Engineer: The site on this chromate resistance protein from Gordonia mixes exposed hydrophobic side chains with arginines and glutamates. A binder has to cover the greasy parts without stranding the charges beside them.

The target sequence is: MTEAWVMLVYRVPREPSTPRIAIWRKLRRYGAYQLTDGVVLLPASPRTREQLEWVAEDAVSAGGSGEVWEAAPTNPAELERIRTELQEARGAEYAEIVAEAQHVAEHADPAKQLGALRRRFREITRRDHFPTESRETARQALRTLADQVVEAEPARPS

The starting minibinder, 93 residues long, is: GIDFSNEERLEKAAKQLLKLMEIDVGEAFEVTRSPDSITFAFRSTDGLGVALVVIDKEGVRVFEGSPVLPPERYRPDFELSADQFEKEYVLAQ

A model of the two together, with the target as the first chain:
């Protein structure tokens, strides 16, 4: 974990929308921070650099442009703001899992719903570059729910 | 321009946009209308998420995670101009 970031500077034609949506989807999946239109950041690592290089290639293929730089804010307050906003975004996503876990027993198929929540949790953790207590809270909520679903299954008579 | 009286066509176009965003939804569980805007609230087909699609003369804005319109200072998760939405989603249907 370093103070360095990888920065993608890209442009995509406004029309058609499909390549722009595909790029948006990838950047969202990677947990990128949007500094401004066409400029996104990820903490620097071989994985995040490769991810942004793929998006840069997508932008070029769509008729635009894309460049990947290594960069860092010169102001420490700006760095902390970016970290905090990323943490808050993941925290909101974990909070949705916690809230839904409290209501899964009311669902027609609680075991299926638990499976969906576990997949969602895993997706969030893959893009959670600066984990906080909210991740562990969500993990514990899912563990508790899993115990409740198992205990609620009726015993088969023998 | 967008024909705000054709709710069914606009809902279908909104669902197609959401599908490209990998947000699969059923029918809108709430629709809010005014003379020059319409807002759809969707629940994802897996039951775990909500998406709001706001359509007005300025364009289309998508908000994930809230069944109600957030305050204006919040950035949408994705947006299109009204002309682009009509051309690529409404008329392309």

How do they meet?

Analyst: All the structures and changes in binding here are computed, not measured. Binder Leu20, Met21 and Phe78 gather around target Ile21 and Trp24, while binder Leu48 lies against a helical patch that includes target Leu117. The binder's second helix reaches the target stretch from Arg14 to Ser17.

Engineer: With the start as our incumbent, the design to beat, is I23F a tighter or a looser binder?

Analyst: Neither; predicted affinity is about the same. This binder loop position makes no lasting contact with the target as isoleucine or as phenylalanine, so the ring seems to have nothing to add. The incumbent stays.

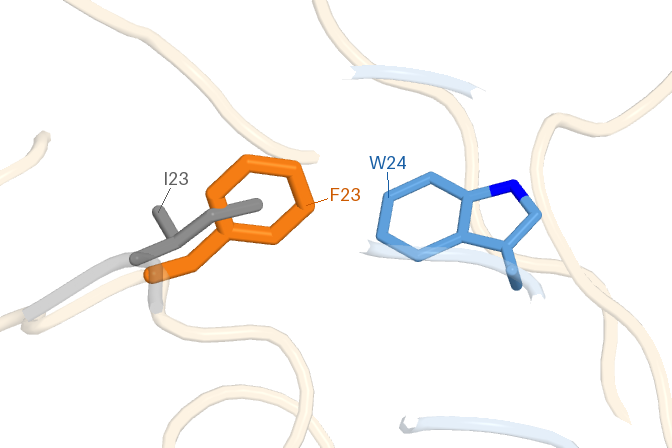
I23F is shown near target Trp24, with the old side chain gray, the new one orange and the target blue. Each close-up shows one of several predicted models, with close polar atoms joined by dashes; some don't hold up in repeat predictions, and the text doesn't count them.

Engineer: Does E88L make the binder stick better?

Analyst: No, predicted binding is worse. Glu88, in the binder's second helix, rests against target Pro16 and Ser17 and hydrogen-bonds to both the backbone and side chain of Ser17. Leucine removes a like charge near target Glu15, but its side chain cannot form those bonds. That explanation is an inference, since the variant has no reliable pose.

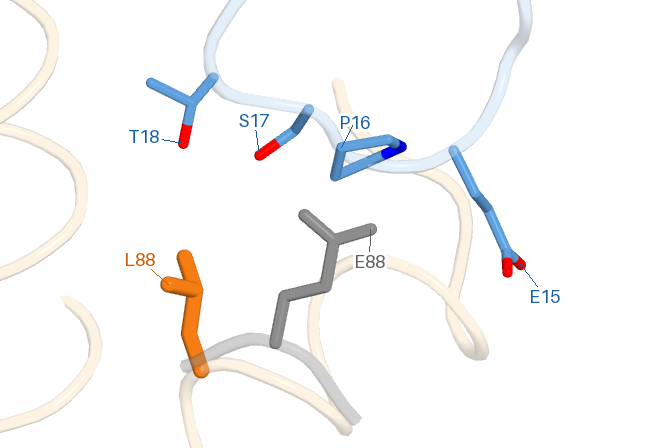
E88L is laid onto the earlier design's pose beside target Glu15, Pro16 and Ser17.

Engineer: Is complex formation favoured or disfavoured by E88T?

Analyst: Disfavoured, in the prediction, and the binder's placement is uncertain. Threonine can hydrogen-bond, but it is shorter than glutamate and may not reach target Ser17. Its branched side chain also tends to suit helices poorly.

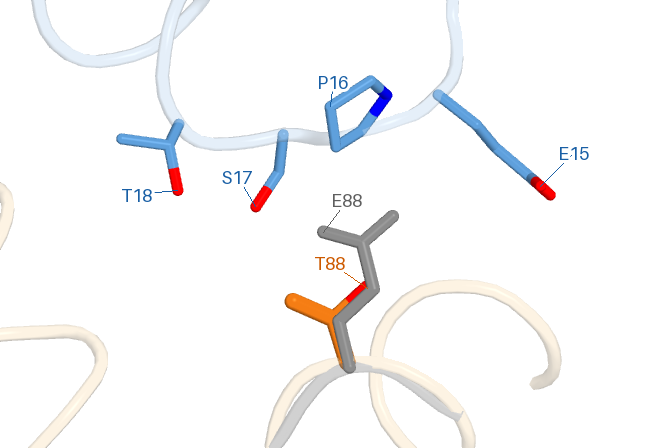
E88T is overlaid on the earlier pose, with target Glu15 through Thr18.

Engineer: Is G47A/E88Q tighter or looser than the incumbent?

Analyst: Looser, as modelled, with no dependable pose. Binder loop residue Gly47 only grazes target Glu100 and Gln113. Glutamine keeps the reach of binder Glu88 but drops its charge, which may weaken the bonds to target Ser17. Alanine could also strain the loop, so the blame cannot be assigned.

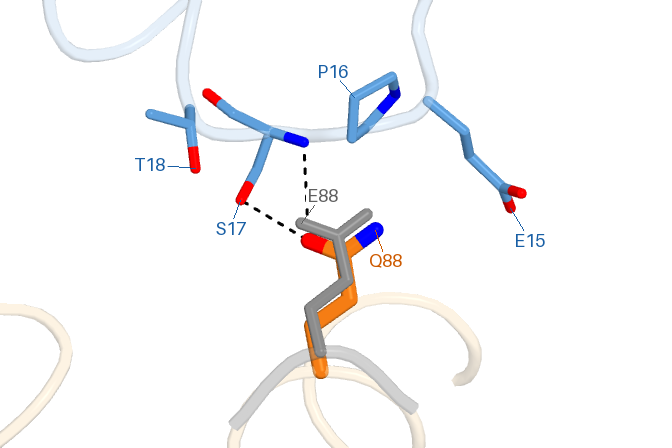
The E88Q mutation is shown with target Glu15, Pro16, Ser17 and Thr18.

Engineer: Does A41S improve binding?

Analyst: Yes, it is predicted to, and this design becomes the incumbent. Position 41, on the binder's second strand, has no steady target contact before or after. Elsewhere, binder Ser66 gains a hydrogen bond and packing with target Glu100, and binder Val68 meets target Ala99, while binder Phe78 loses touch with target Arg20. The effect looks indirect, and the contacts do not reveal how it arises.

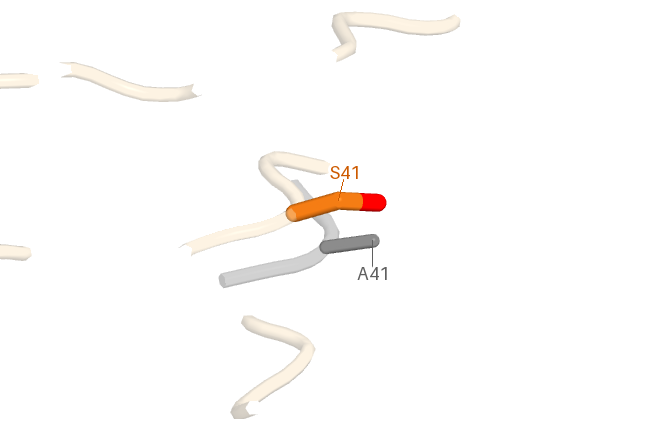
A41S is shown with no target residue close enough to draw.

Engineer: On that background, does E88I favour or disfavour the complex?

Analyst: It strongly disfavours it in the prediction, leaving no trustworthy pose. Isoleucine offers hydrocarbon where binder Glu88 offers oxygens to target Ser17. Any packing on target Pro16 apparently cannot make up for that.

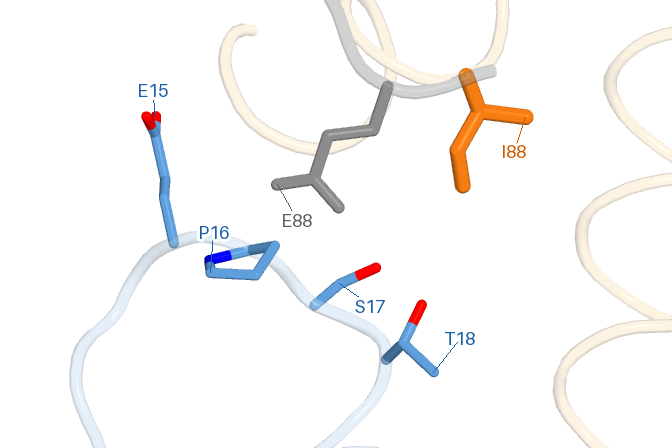
E88I is placed on the earlier design's pose next to target Glu15, Pro16 and Ser17.

Engineer: Does V68Y give a tighter or a looser binder?

Analyst: Tighter, by prediction, and it is carried forward. In this binder loop, tyrosine lies against target Ala99, Glu100 and His103 as valine does, though a backbone hydrogen bond to Glu100 disappears. The ring may cover that surface more fully, but other shifts could contribute. Binder Asp77 gains a salt bridge to target Arg28, and binder Glu88 no longer sits close to target Glu15. Binder Leu48, meanwhile, loses contact with target Arg120.

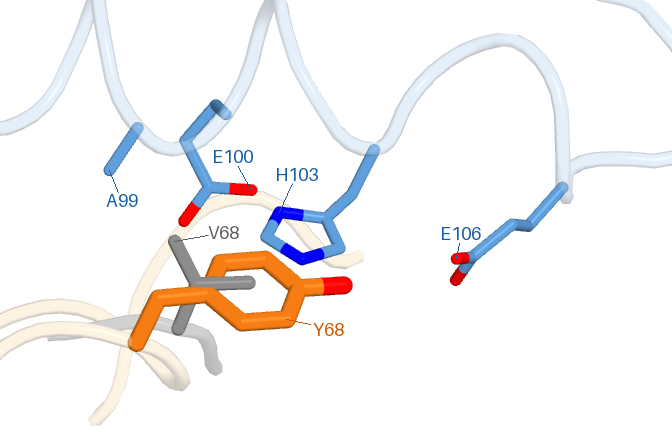
V68Y is shown with target Ala99, Glu100, His103 and Glu106.

Engineer: Does Q84K help the binder stick?

Analyst: No, computed binding is far worse, and the binder cannot be placed with confidence. In the incumbent, Gln84 on the second helix hydrogen-bonds to the backbone of target Arg14. Lysine replaces a neutral amide with a positive charge near target Arg14 and Arg20, which plausibly repel it.

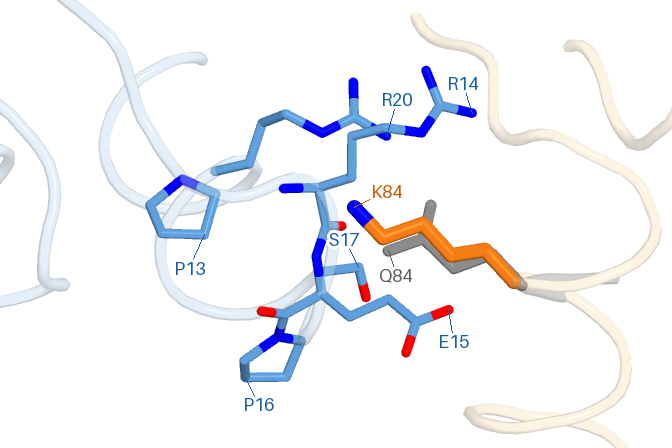
Q84K is laid onto the earlier pose among target residues including Arg14, Glu15 and Arg20.

Engineer: Is complex formation favoured by E88S?

Analyst: No, it is predicted to be strongly disfavoured, with no reliable pose. Serine is polar but probably too short to reproduce the contacts of binder Glu88 with target Pro16 and Ser17. Together, these replacements suggest that the position needs both length and a carboxylate.

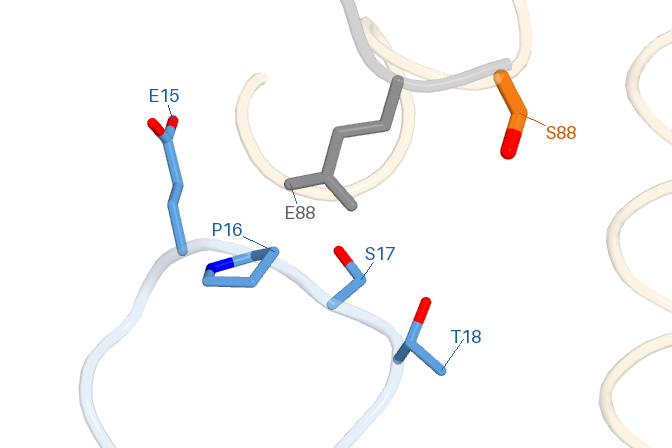
E88S is shown beside target Glu15 through Thr18.

Engineer: Relative to the incumbent, is D77M tighter or looser?

Analyst: Much tighter, as computed, and it becomes the incumbent. Asp77, on the binder's fifth strand, makes a backbone hydrogen bond to target Trp24 and a salt bridge to target Arg28. Methionine keeps the hydrogen bond and trades the bridge for packing against both residues. Its flexible, nonpolar chain probably suits the indole ring and the arginine's hydrocarbon stem. Binder Leu48 also regains target Arg120.

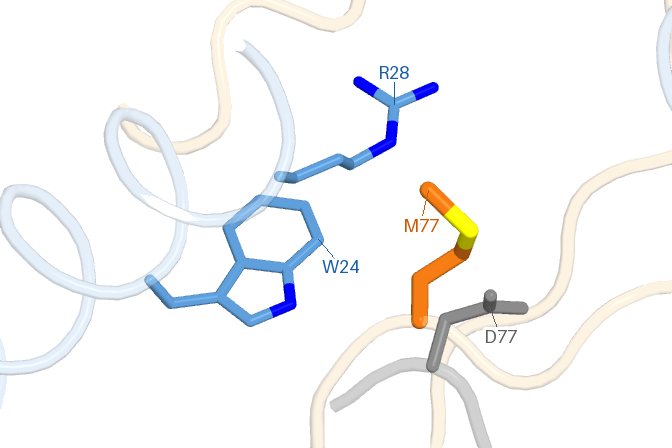
D77M is shown with target Trp24 and Arg28.

Engineer: Does G49D/L69M make it bind better?

Analyst: No, predicted binding is far worse. Binder Gly49 only brushes target Glu100 and Arg120; aspartate forms a salt bridge with Arg120 but lands near the like charge of target Glu96. Binder Leu69 rests on target Glu96 and Ala99, whereas methionine finds no stable contact. The hydrogen bond from binder Ser66 to target Glu100 goes too. Either loop mutation could be responsible, and a new salt bridge evidently guarantees nothing.

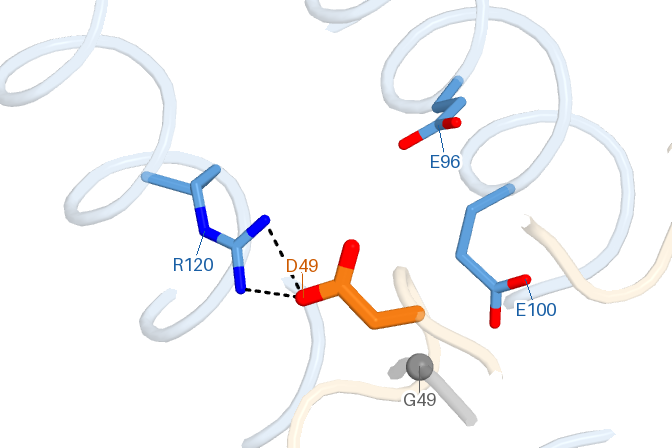
The G49D mutation is shown with target Glu96, Glu100 and Arg120.

Engineer: Is the complex favoured or disfavoured by S34T?

Analyst: Disfavoured, according to the prediction. Neither side chain at this position on the binder's first strand steadily touches the target, so local contacts offer no explanation. Farther away, binder Ser66 loses its hydrogen bond to target Glu100, and binder Leu69 and Arg75 lose packing on target Ala99 and Glu93, respectively.

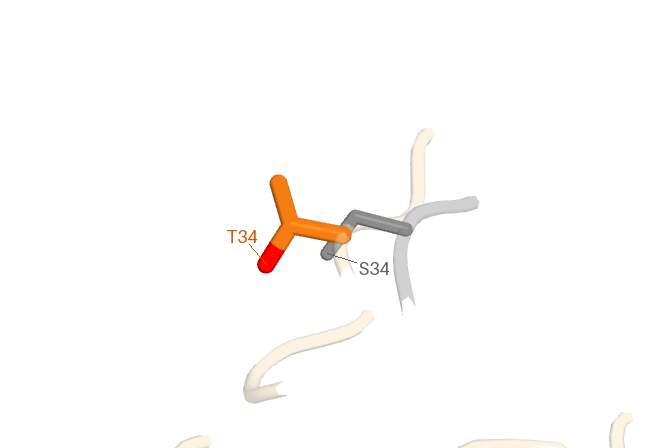
S34T is shown without target residues, as none lies near enough.

Engineer: Is E22W/D46W a tighter or a looser binder?

Analyst: Far looser, as modelled. Two binder loop residues give up salt bridges, Glu22 with target Arg25 and Asp46 with target Arg120, and a backbone hydrogen bond from Asp46 to target Gln113 also goes. Binder Trp22 lies against target Arg25 and Arg29, but binder Trp46 hardly reaches the surface. The added bulk seems a poor exchange, though the two mutations cannot be separated.

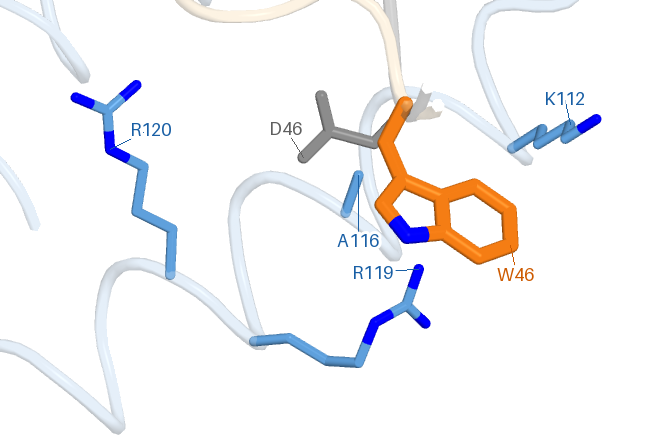
The D46W mutation is shown with target Lys112, Ala116, Arg119 and Arg120.

Engineer: Does L48E strengthen binding?

Analyst: No, it is expected to weaken it greatly. Binder Leu48 reaches from its loop to target Glu100, Gln113, Ala116, Leu117 and Arg120, while glutamate keeps only Gln113. A carboxylate is probably costly to bury against alanine and leucine, even with an arginine nearby. Binder Asp46 also loses its salt bridge to target Arg120.

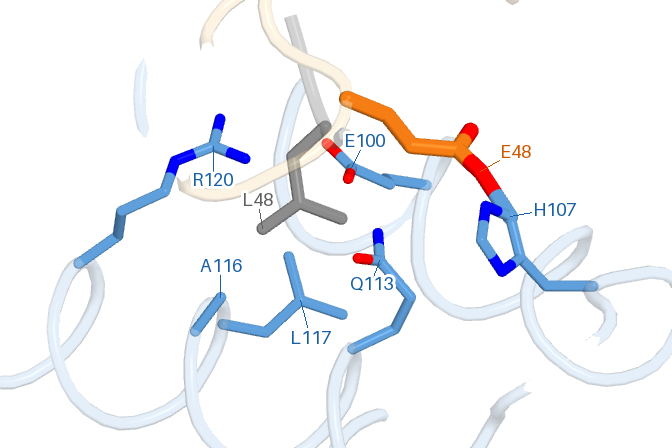
L48E is shown with target residues including Glu100, Gln113, Ala116, Leu117 and Arg120.

Engineer: Does E22K/Y68S favour or disfavour complex formation?

Analyst: It favours it in the prediction, and both mutations enter the incumbent. Binder Lys22 still leans on target Arg25, without the salt bridge. Binder Ser68 exchanges tyrosine's packing for backbone and side-chain hydrogen bonds to target Glu100, and binder Pro67 now touches that glutamate too. A small hydroxyl side chain may let the loop settle closer, but neither mutation is tested alone, so neither can take the credit.

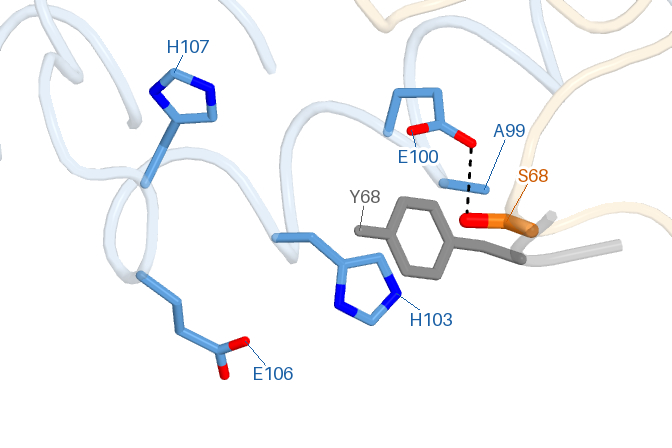
The Y68S mutation is shown with target residues including Ala99, Glu100 and His103.

Engineer: Is S66Y/L80D tighter or looser than that design?

Analyst: Far looser, by prediction, and its pose is uncertain. Binder Ser66 touches and hydrogen-bonds to target Glu100, where tyrosine may be too large. Binder Leu80, on the fifth strand, only skims target Ser17 and Arg20, but aspartate could unsettle the strand. Either or both may matter.

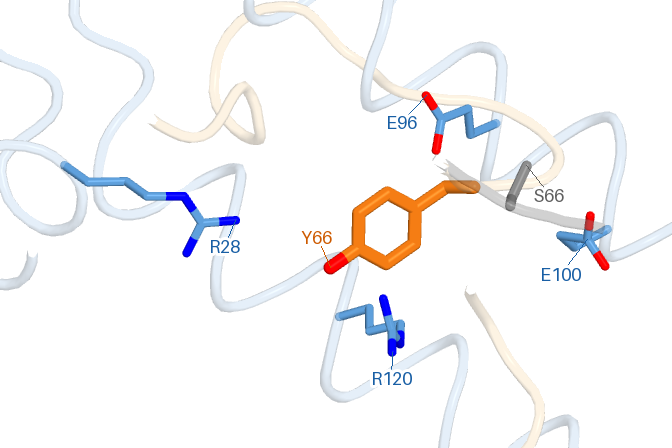
The S66Y mutation is laid onto the earlier pose with target Arg28, Glu96, Glu100 and Arg120.

Engineer: Does M77F make the binder stick better?

Analyst: No, modelled binding is much worse. Phenylalanine still contacts target Trp24 and Arg28 but loses the backbone hydrogen bond to Trp24 that aspartate and methionine both make. Binder Ser44 also loses its hydrogen bond to target Arg120, and binder Phe78 its packing on target Arg20. The rigid ring may displace the strand, which suggests that packing helps here when it leaves the backbone bond intact.

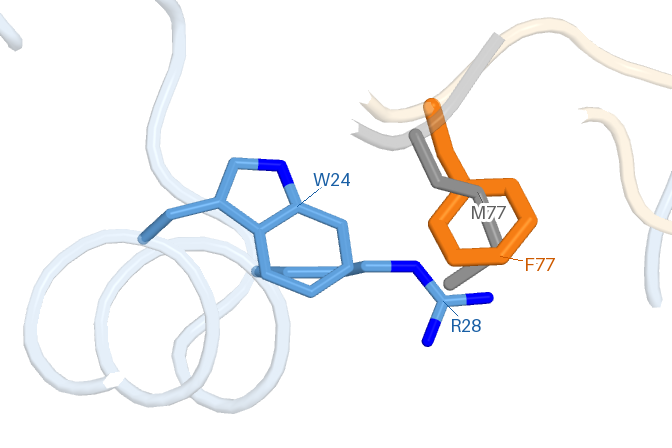
M77F is shown beside target Trp24 and Arg28.

Engineer: Is complex formation favoured or disfavoured by Y89M?

Analyst: Disfavoured, as computed, so the incumbent stays. Tyr89, on the binder's second helix, hydrogen-bonds to target Ser17. Methionine has no hydroxyl and makes only glancing contact with target Ser17 and Ile21, so the missing bond is the likely cost.

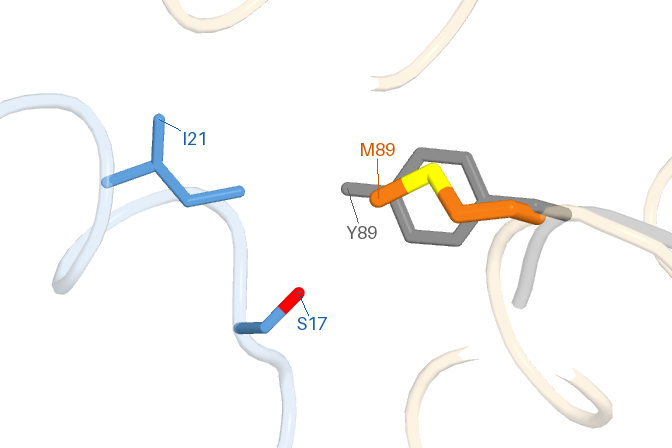
Y89M is shown with target Ser17 and Ile21.

Engineer: Which design is best overall?

Analyst: The one carrying E22K/A41S/V68S/D77M relative to the start, with position 68 reaching serine by way of tyrosine. It is predicted to bind far better than the starting design, and its modelled interface is confident.

Its sequence is: GIDFSNEERLEKAAKQLLKLMKIDVGEAFEVTRSPDSITFSFRSTDGLGVALVVIDKEGVRVFEGSPSLPPERYRPMFELSADQFEKEYVLAQ

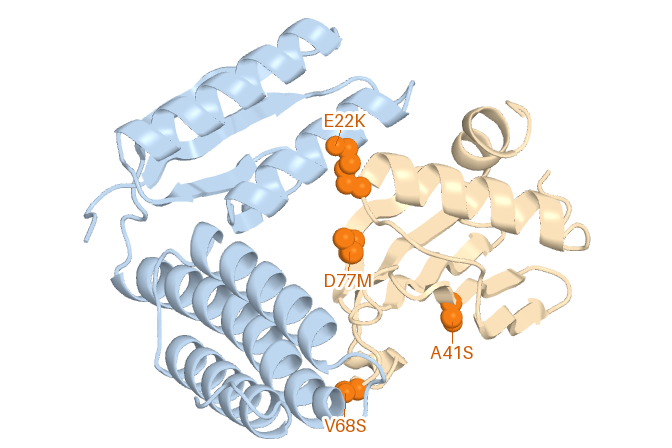
The whole final complex is shown with the target pale blue, the binder pale orange and the side chains that differ from the start as orange spheres.

Engineer: What does this target want from a binder?

Analyst: The predictions favour nonpolar cover for target Ile21 and Trp24, supplied by binder Leu20, Met21 and Phe78, along with a flexible Met77 that packs while preserving its backbone hydrogen bond. They also favour a hydrophobic binder Leu48 against target Ala116 and Leu117.

Around those patches, they favour well-matched polar groups: binder Glu88 and Tyr89 for target Ser17, and the neutral amide of binder Gln84 for the backbone of target Arg14. In the best design, the small binder residues Ser66 and Ser68 bond to target Glu100, binder Ser44 and Asp46 hold target Arg120, and binder Glu64 and Arg75 pair with target Arg28 and Glu96, respectively. The salt bridge from binder position 22 appears dispensable, and serine is preferred to alanine at 41 despite making no steady contact.

On the binder, the predictions argue against short or nonpolar side chains at 88, lysine at 84, a carboxylate at 48, phenylalanine at 77 and methionine in place of Tyr89. More tentatively, since the evidence comes from paired mutations, they discourage bulky rings at 46 and 66 and an acid at 49, close to target Glu96.